Side-chain changes in a nanobody against ribosome-binding factor A

A lone phenylalanine, set on a strand among aliphatic, polar and charged neighbours, marked the site on ribosome-binding factor A from Clostridium perfringens. All structures and binding outcomes described here were computed, and none was measured in an assay.

Target sequence: MANFRGKRINEEVRKEVSDIIRNQIKDPRLTAMVSVTQVEVTKDLRYAKVFVSLFAKNDEEKEESLKALKSSAGFIRREVGNRVKLRSTPEILFEEDNSIDNAMYIESLLNKIKEK

Starting nanobody: AVQLQASGGGFVQPGGSLRLSCAASGFTDRPSLTGWFRQAPGKEREFVSAISQSGGSTYYADSVKGRFTISRDNSKNTVYLQMNSLRAEDTATYYCARVDLGYNPGGRPEIVEVVWGQGTQVTVSS

Folding the sequences together gives this model.
């Protein structure tokens, strides 16, 4: 059964991590545009899986940007602890979200759009 | 409020080319696509093409694949649709739109909102 408190925690962490990545990360390798698509915080609060879509001009920029995010995980964790009041602050684990690269699925969504 | 400004429509003979432009304001904090839809008289609006914020992912309706190319210039917040090998059935009003995507935990992207621009007419006739 879904935990309502867990879903609120996930969304709250997603919002704060999104803001931190956009506004606080100064690593010059982070040149790709980053979107945090979802966050899954474990029930024991030890880990937060942060799913990101990276929008880069080539694979090299994407890979370097992902390295920059991962190297910033400690800083991001500290900022989350300051912004989200949890009993303990979870470790940040980044995972790439490639769901937008599924052209057939995305095209199926777009084909359903009518004037509304 | 965010606005989308479409331009570049016109009259062209079959086999000809046109380039549409869509100037969009601003960046959203959601993953989004910008794209083109078209509506011919008596028909429902249909998807034509879309491009991601970065330009790294592009999408096309089957009817335009190989003939249309979507691109963007992020320094100008503008999306372009290059339409080649135009046919009479491409005649329609073309609308620019921004499609905002949402994600559920463990789920796939879903459409949250569509913001429409004004249409620009494309007429392909001999």
């Amino acid at each position: 059964m879904a935990n309502f408190r867990g879903k609120r925690i996930n969304e709250e962490v997603r919002k704060e991590v999104s803001d931190i990545i956009r506004n606080q990360i100064k690593d010059p390798r982070l040149t790709a545009m980053v979107s945090v698509t979802q966050v899954e915080v474990t029930k024991d609060l030890r880990y937060a899986k942060v799913f990101v879509s990276l929008f880069a001009k080539n694979d090299e920029e994407k890979e370097e940007s992902l390295k920059a995010l991962k190297s910033s995980a400690g800083f991001i964790r500290r900022e989350v602890g300051n912004r989200v009041k949890l009993r303990s602050t979870p470790e940040i684990l980044f995972e790439e979200d490639n769901s937008i690269d599924n052209a057939m699925y995305i095209e199926s969504l777009l084909n359903k759009i009518k004037e509304k | 409020a965010v606005q989308l400004q479409a331009s570049g429509g016109g009259f062209v003979q079959p086999g000809g080319s046109l380039r549409l432009s869509c100037a969009a304001s601003g960046f959203t904090d959601r993953p989004s696509l910008t794209g083109w839809f078209r509506q011919a008289p008596g028909k429902e609006r249909e998807f034509v093409s879309a491009i991601s914020q970065s330009g790294g992912s592009t999408y096309y309706a089957d009817s335009v694949k190989g003939r249309f190319t979507i691109s963007r210039d992020n320094s100008k917040n503008t999306v372009y649709l290059q339409m080649n090998s135009l046919r009479a059935e491409d005649t329609a009003t073309y609308y620019c739109a921004r499609v905002d995507l949402g994600y559920n935990p463990g789920g796939r992207p879903e459409i949250v909102e569509v913001v429409w621009g004004q249409g620009t007419q494309v007429t392909v006739s001999s």

Residues were numbered sequentially along each chain, not by an antibody scheme. In the starting model, the binder's three variable loops (CDR1 to CDR3) and framework gathered around the target's C-terminal helix and tail, with further contacts to its strands. Each trial was compared with the baseline, the best design up to that point.

Trial 1. Changing binder Phe27 to Tyr in CDR1 was predicted to leave binding about the same. Phenylalanine had only grazed target Arg22, whereas tyrosine lay against target Arg22 and Met33, and binder Gln53 reached target Phe55. The added contacts brought no evident benefit, and Phe27 stayed.

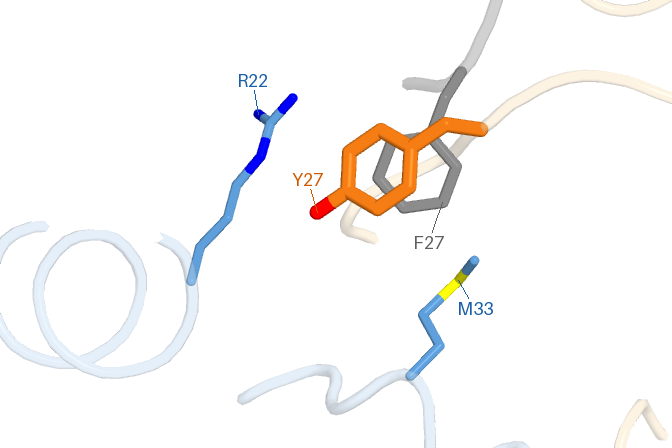
Binder Phe27 (gray) to Tyr (orange), with target Arg22 and Met33 in blue. Here and below, any dashes link polar atoms that lie close in one sampled model; the text goes by what most predictions agree on, which may be fewer bonds.

Trial 2. Binder Phe27 to Met was expected to make little difference. The flexible side chain rested against target Arg22, and binder Tyr103 picked up target Gln38. Fuller contact with Arg22 from position 27 again seemed to matter little, and the baseline stood.

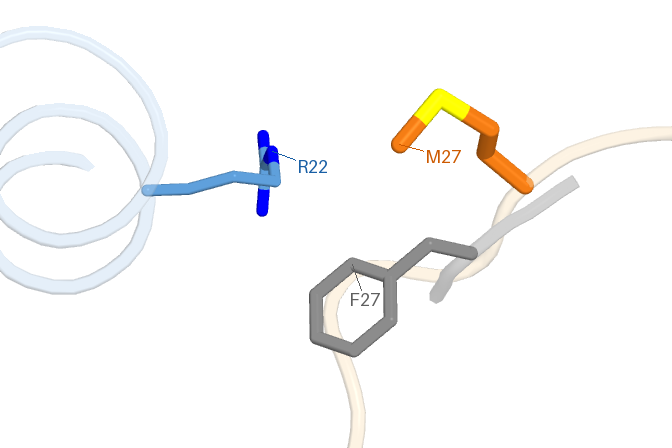
Binder Phe27 to Met beside target Arg22, with the old binder overlaid on the new pose.

Trial 3. With Ala50 changed to Leu in CDR2, the nanobody was predicted to bind more weakly. Alanine had made marginal contact with target Leu110, and the variant could not be placed reliably. Leucine may have been too bulky for the space, though no contacts were available to confirm this. Ala50 was retained.

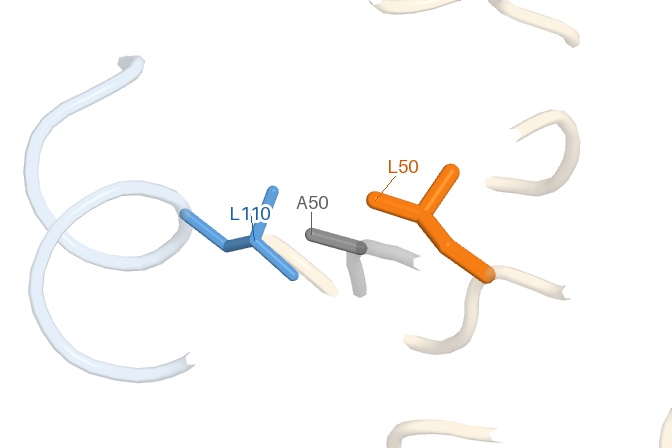
Binder Ala50 to Leu, with target Leu110.

Trial 4. Binder Tyr103 to Val in CDR3 was expected to help. Tyrosine had rested on target Thr37, while valine met target Arg22 and Met33 in a shifted pose. Binder Pro31, Gln53 and Ser54 gained contacts with target Met33, Lys57 and Asn58, respectively, and binder Tyr59 lost its hydrogen bond to the backbone of target Ile100. The smaller side chain may have let the loops settle more favorably. This design became the baseline.

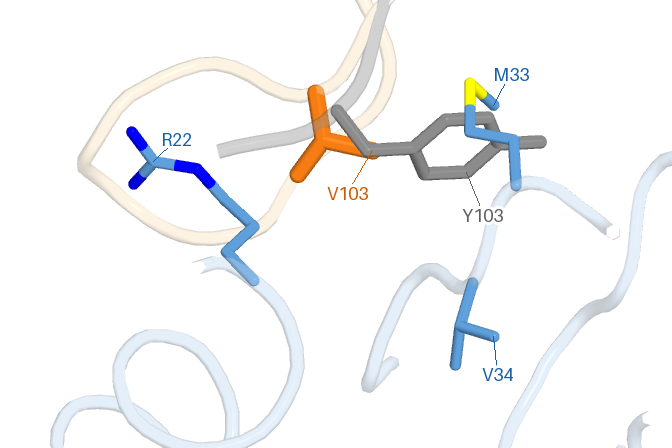
Binder Tyr103 to Val near target Arg22, Met33 and Val34, with the old binder overlaid on the new pose.

Trial 5. Changing binder Pro109 to Ala in CDR3 was expected to hurt. Proline had contacted target Ser35, Phe55, Tyr105 and Ile106, and alanine kept only the Phe55 packing. Its backbone still hydrogen-bonded to target Tyr105 and added a bond to Asp101, but the pose moved and the CDR2 contacts with target Lys57 and Asn58 disappeared. New backbone bonds, including two from CDR1 to target Arg22, apparently did not repay the lost packing. The change was dropped.

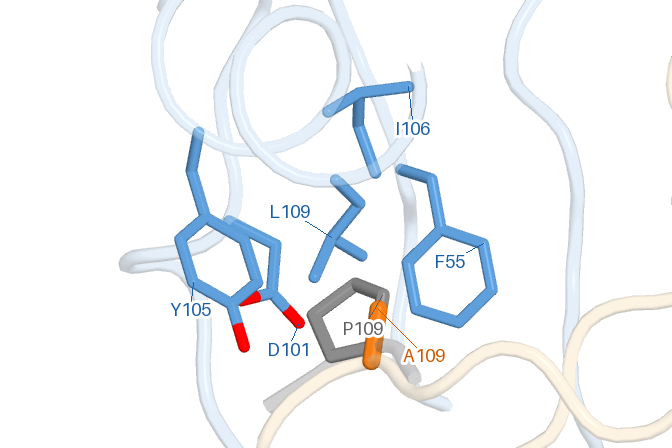
Binder Pro109 to Ala near target Phe55, Asp101, Tyr105 and Ile106, with the old binder overlaid on the new pose.

Trial 6. With Pro109 changed to Ile, the nanobody was predicted to bind far more tightly. Isoleucine kept the contacts with target Ser35, Phe55 and Ile106 and the backbone bond to Tyr105, trading packing against Tyr105 for target Leu109. Binder Arg108 gained a hydrogen bond to the backbone of target Thr37, while binder Val103 left target Arg22. The branched hydrophobic side chain probably filled the space between strands and helix better than proline or alanine. It was carried forward with Val103.

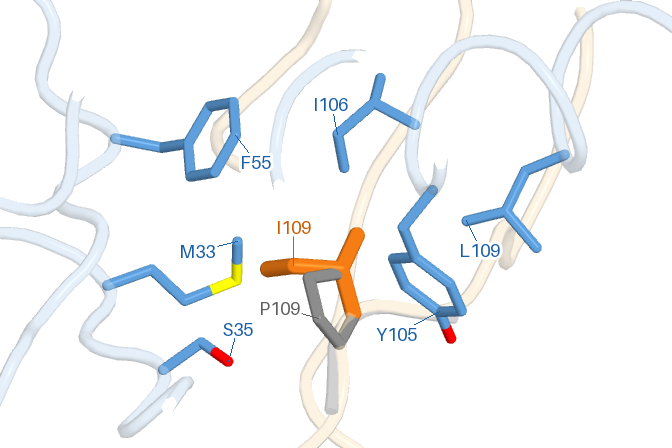
Binder Pro109 to Ile among target Met33, Ser35, Phe55, Tyr105, Ile106 and Leu109.

Trial 7. Binder Arg108 to Met in CDR3 was expected to be neutral. Arginine had bonded to the backbone of target Thr37 while lying against the like-charged target Arg14, and methionine instead leaned on target Tyr105. Relief of repulsion may have offset the lost bond. The baseline kept Arg108.

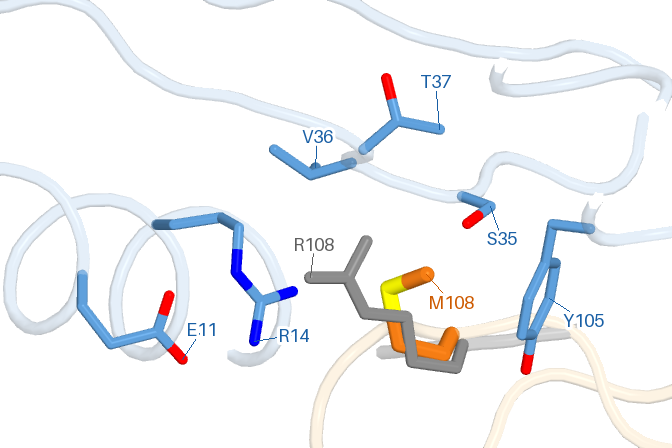
Binder Arg108 to Met, with target residues including Arg14, Thr37 and Tyr105.

Trial 8. Changing binder Pro31 to Phe in CDR1 left predicted binding essentially unchanged. Proline had touched only target Met33, whereas the aromatic ring spread across target Ala32, Met33, Phe55 and Ala56. Wider coverage alone was evidently insufficient, and the change was not adopted.

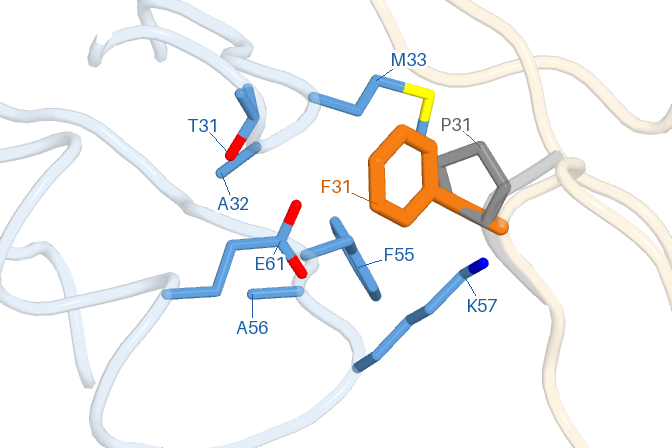
Binder Pro31 to Phe, with target residues including Ala32, Met33, Phe55 and Ala56.

Trial 9. Binder Pro105 to Leu in CDR3 was expected neither to help nor to hurt. Both side chains merely brushed target Arg22, suggesting a peripheral position where extra hydrophobic surface had little to cover. Pro105 remained.

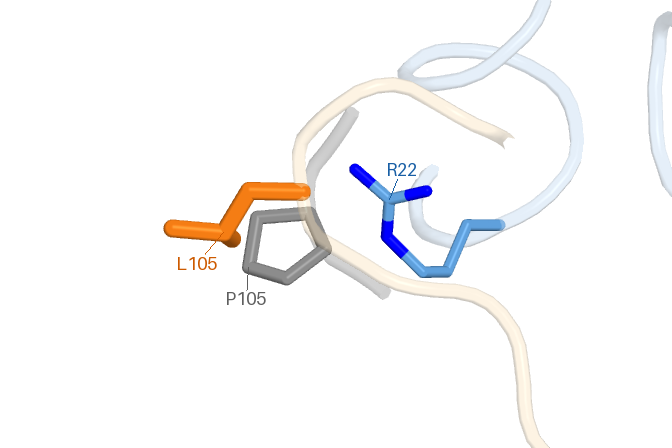
Binder Pro105 to Leu, with target Arg22.

Trial 10. Changing binder Arg108 to Pro was expected to hurt greatly. The contacts with target Arg14 and Thr37 gave way to a glancing touch on target Tyr105. Binder Gly107 also lost its backbone hydrogen bond to target Ser35, and binder Ile109 parted from target Leu109. Since methionine had been tolerated, the likely cause was proline's ring constraining the backbone and displacing its neighbours. The baseline was unchanged.

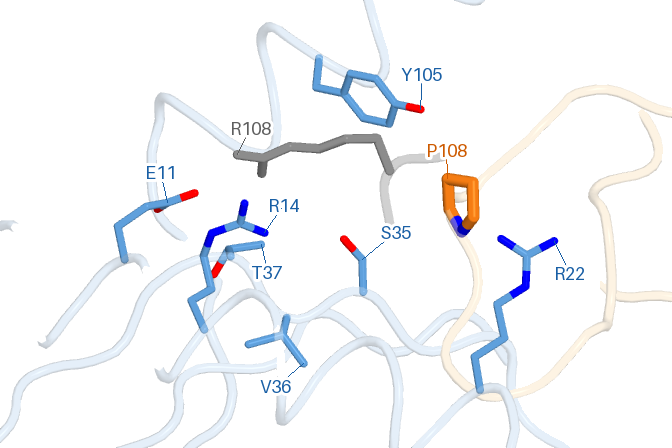
Binder Arg108 to Pro, with target residues including Arg14, Ser35, Thr37 and Tyr105.

Trial 11. With Asp29 changed to Leu in CDR1, the nanobody was predicted to bind about as well as the baseline. Aspartate had scarcely reached target Lys57, and leucine found no consistent partner, so the charge probably contributed little. Asp29 was kept.

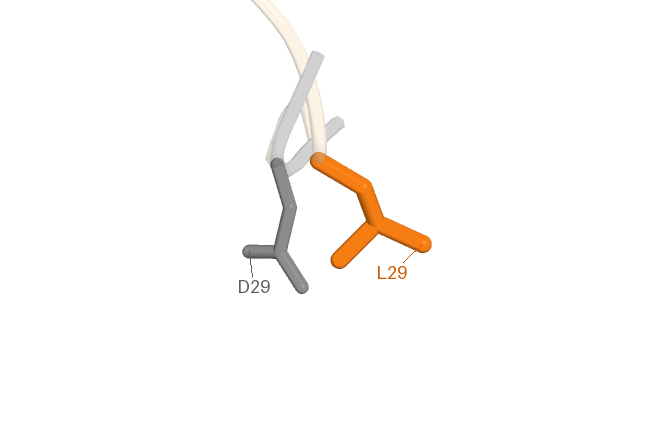
Binder Asp29 to Leu, with no target residue near enough to be drawn.

Trial 12. Binder Pro31 to Ile was expected to help. Isoleucine preserved the contact with target Met33 and added Phe55, Ala56 and Lys57, while binder Ile109 also reached Met33. Phenylalanine had covered much the same patch without benefit, so the compact, branched shape may have fitted it better. Ile31 joined Val103 and Ile109 in the baseline.

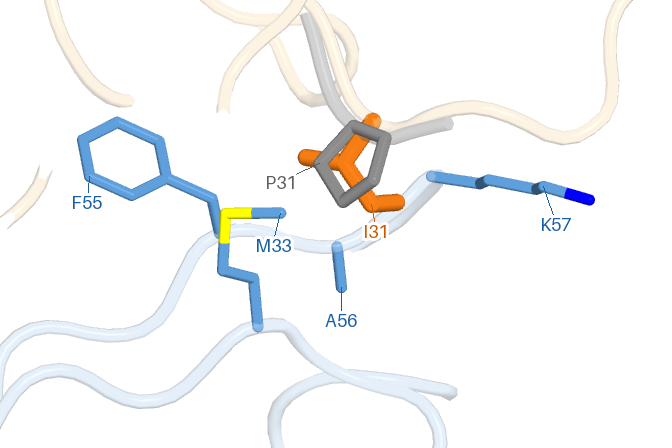
Binder Pro31 to Ile, with target Met33, Phe55, Ala56 and Lys57.

Trial 13. After the change of Gly107 to Tyr in CDR3, the nanobody was predicted to bind more weakly. The glycine backbone had hydrogen-bonded to target Ser35 and to the backbone of Val36. Tyrosine kept the first bond, lay against target Ser18, Asp19 and Arg22, and bonded to Asp19. However, the Val36 bond was lost, as were the salt bridge from binder Arg45 to target Glu115 and the contact of binder Ile109 with target Leu109. These losses seemed to outweigh the gains, and Gly107 stayed.

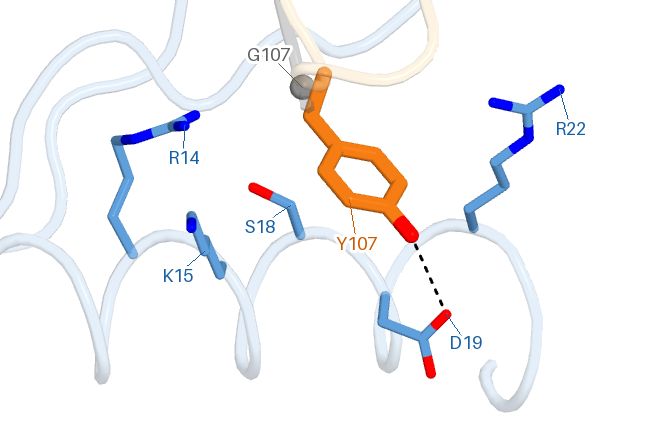
Binder Gly107 to Tyr, with target Arg14, Lys15, Ser18, Asp19 and Arg22.

Trial 14. Returning binder Ile109 to Pro was expected to hurt severely. Proline held on to target Met33, Ser35 and Ile106 and regained packing against Tyr105, but gave up target Phe55 and Leu109. Binder Leu33, Glu44 and Ile111 also lost contact with target Phe55, Lys114 and Leu110, respectively. This supported the reading of trial 6, and isoleucine was retained.

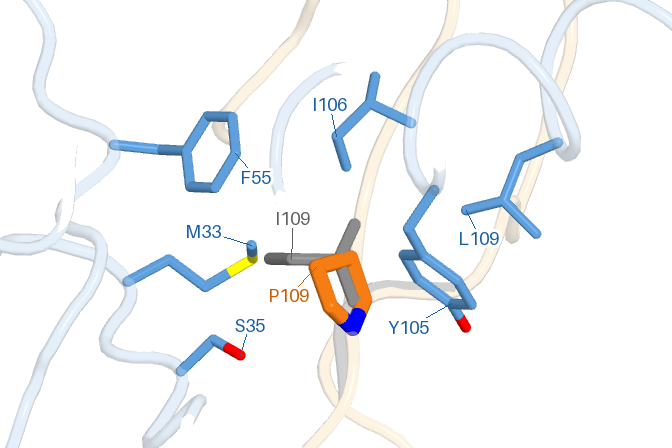
Binder Ile109 to Pro among target Met33, Ser35, Phe55, Tyr105, Ile106 and Leu109.

Trial 15. With Leu33 changed to Asp in CDR1, the nanobody was predicted to bind far more weakly. Leucine had spanned target Phe55 and Leu110, and the variant yielded no dependable arrangement of the complex. The cost of burying a charge against two hydrophobic side chains was a plausible cause. The change was discarded.

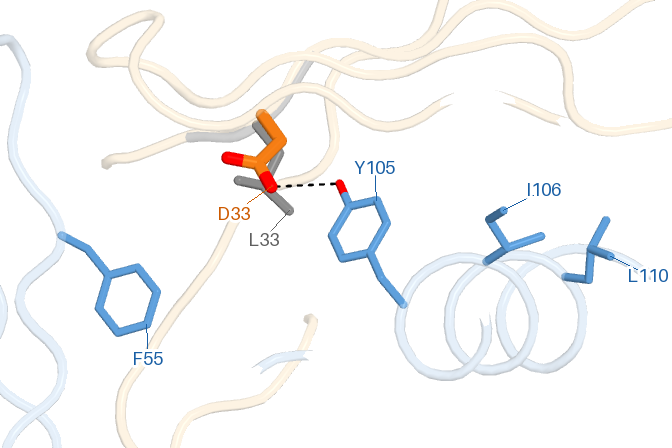
Binder Leu33 to Asp, with target Phe55, Tyr105, Ile106 and Leu110.

Trial 16. Binder Leu101 to Met in CDR3 was expected to hurt greatly. Both residues sat against target Met33 and Phe55, and the only loss was the contact between binder Ile109 and target Leu109. Leucine's branched shape may have supported the surrounding packing, but the contacts did not explain so large an effect. Leu101 remained.

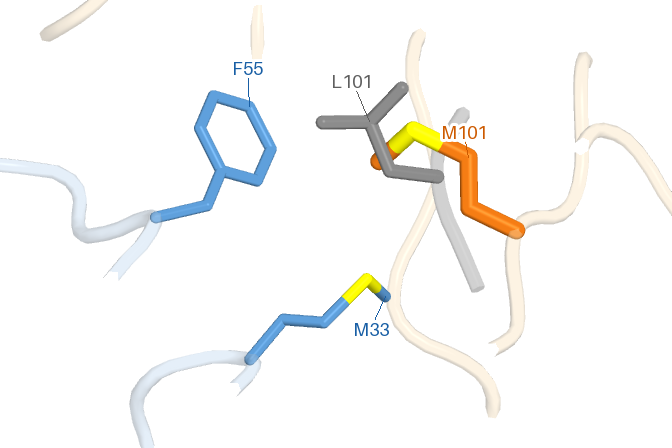
Binder Leu101 to Met, with target Met33 and Phe55.

Trial 17. Changing binder Gly107 to Glu gave a design predicted to bind far more weakly. Both backbone bonds, to target Ser35 and Val36, vanished, and glutamate made no lasting contact. In the shifted pose, binder Ile31 lost target Met33 and Ala56, and binder Leu33 lost target Phe55, although binder Ser54, Tyr59 and Tyr60 gained contacts. Together with trial 13, this suggested that glycine let the loop approach the strand closely. The change was not kept.

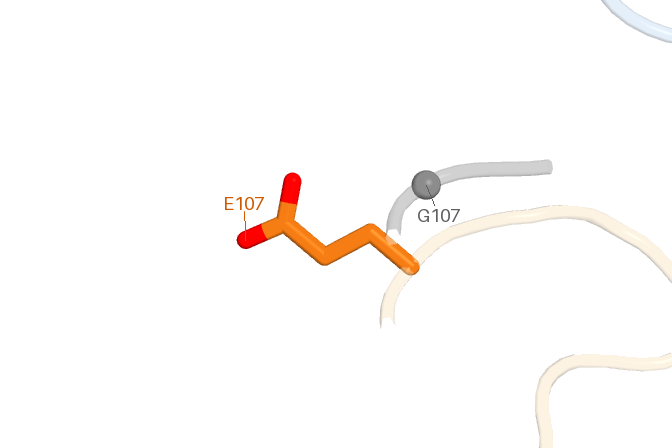
Binder Gly107 to Glu, with the old binder overlaid on the new pose and no target residue near enough to be drawn.

The best design overall came from trial 12 and combined Pro31 to Ile, Tyr103 to Val and Pro109 to Ile. It was predicted to bind far more tightly than the starting nanobody, and its interface was modelled with confidence.

Final sequence: AVQLQASGGGFVQPGGSLRLSCAASGFTDRISLTGWFRQAPGKEREFVSAISQSGGSTYYADSVKGRFTISRDNSKNTVYLQMNSLRAEDTATYYCARVDLGVNPGGRIEIVEVVWGQGTQVTVSS

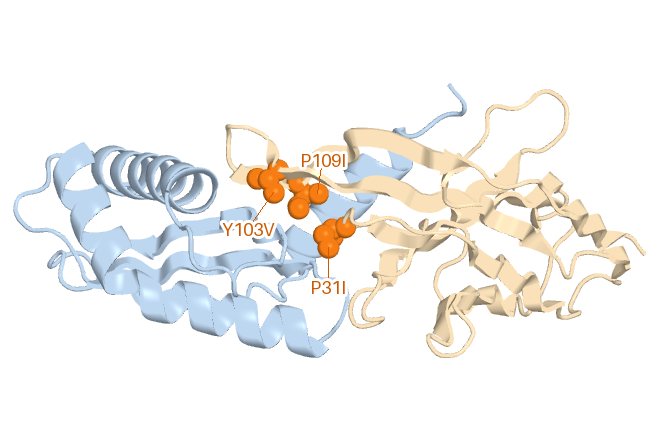
The final complex, with the target in pale blue, the binder in pale orange and the side chains that differ from the start as orange spheres.

The predictions favored branched aliphatic side chains around target Met33 and Phe55, supplied by binder Ile31, Leu33, Leu101, Val103 and Ile109, with Leu33 and Ile109 also reaching the target's C-terminal helix. They favored glycine at binder position 107, whose backbone bonded to target Ser35 and Val36. Binder Phe37, Phe47, Tyr59, Val99, Ile111, Val114 and Trp116 covered the helix and tail around target Leu110 and Ile113, flanked by salt bridges from binder Arg45 and Lys65 to target Glu115 and Glu107, although none of these positions was varied.

Within the binder, the predictions disfavored alanine or proline at 109, proline at 108, tyrosine or glutamate at 107, aspartate at 33, leucine at 50 and even the conservative methionine at 101. Changes at the peripheral positions 27, 29 and 105 offered no expected gain. Overall, they favored closely fitting hydrophobic shapes and an undisturbed CDR3 backbone over simply adding contacts.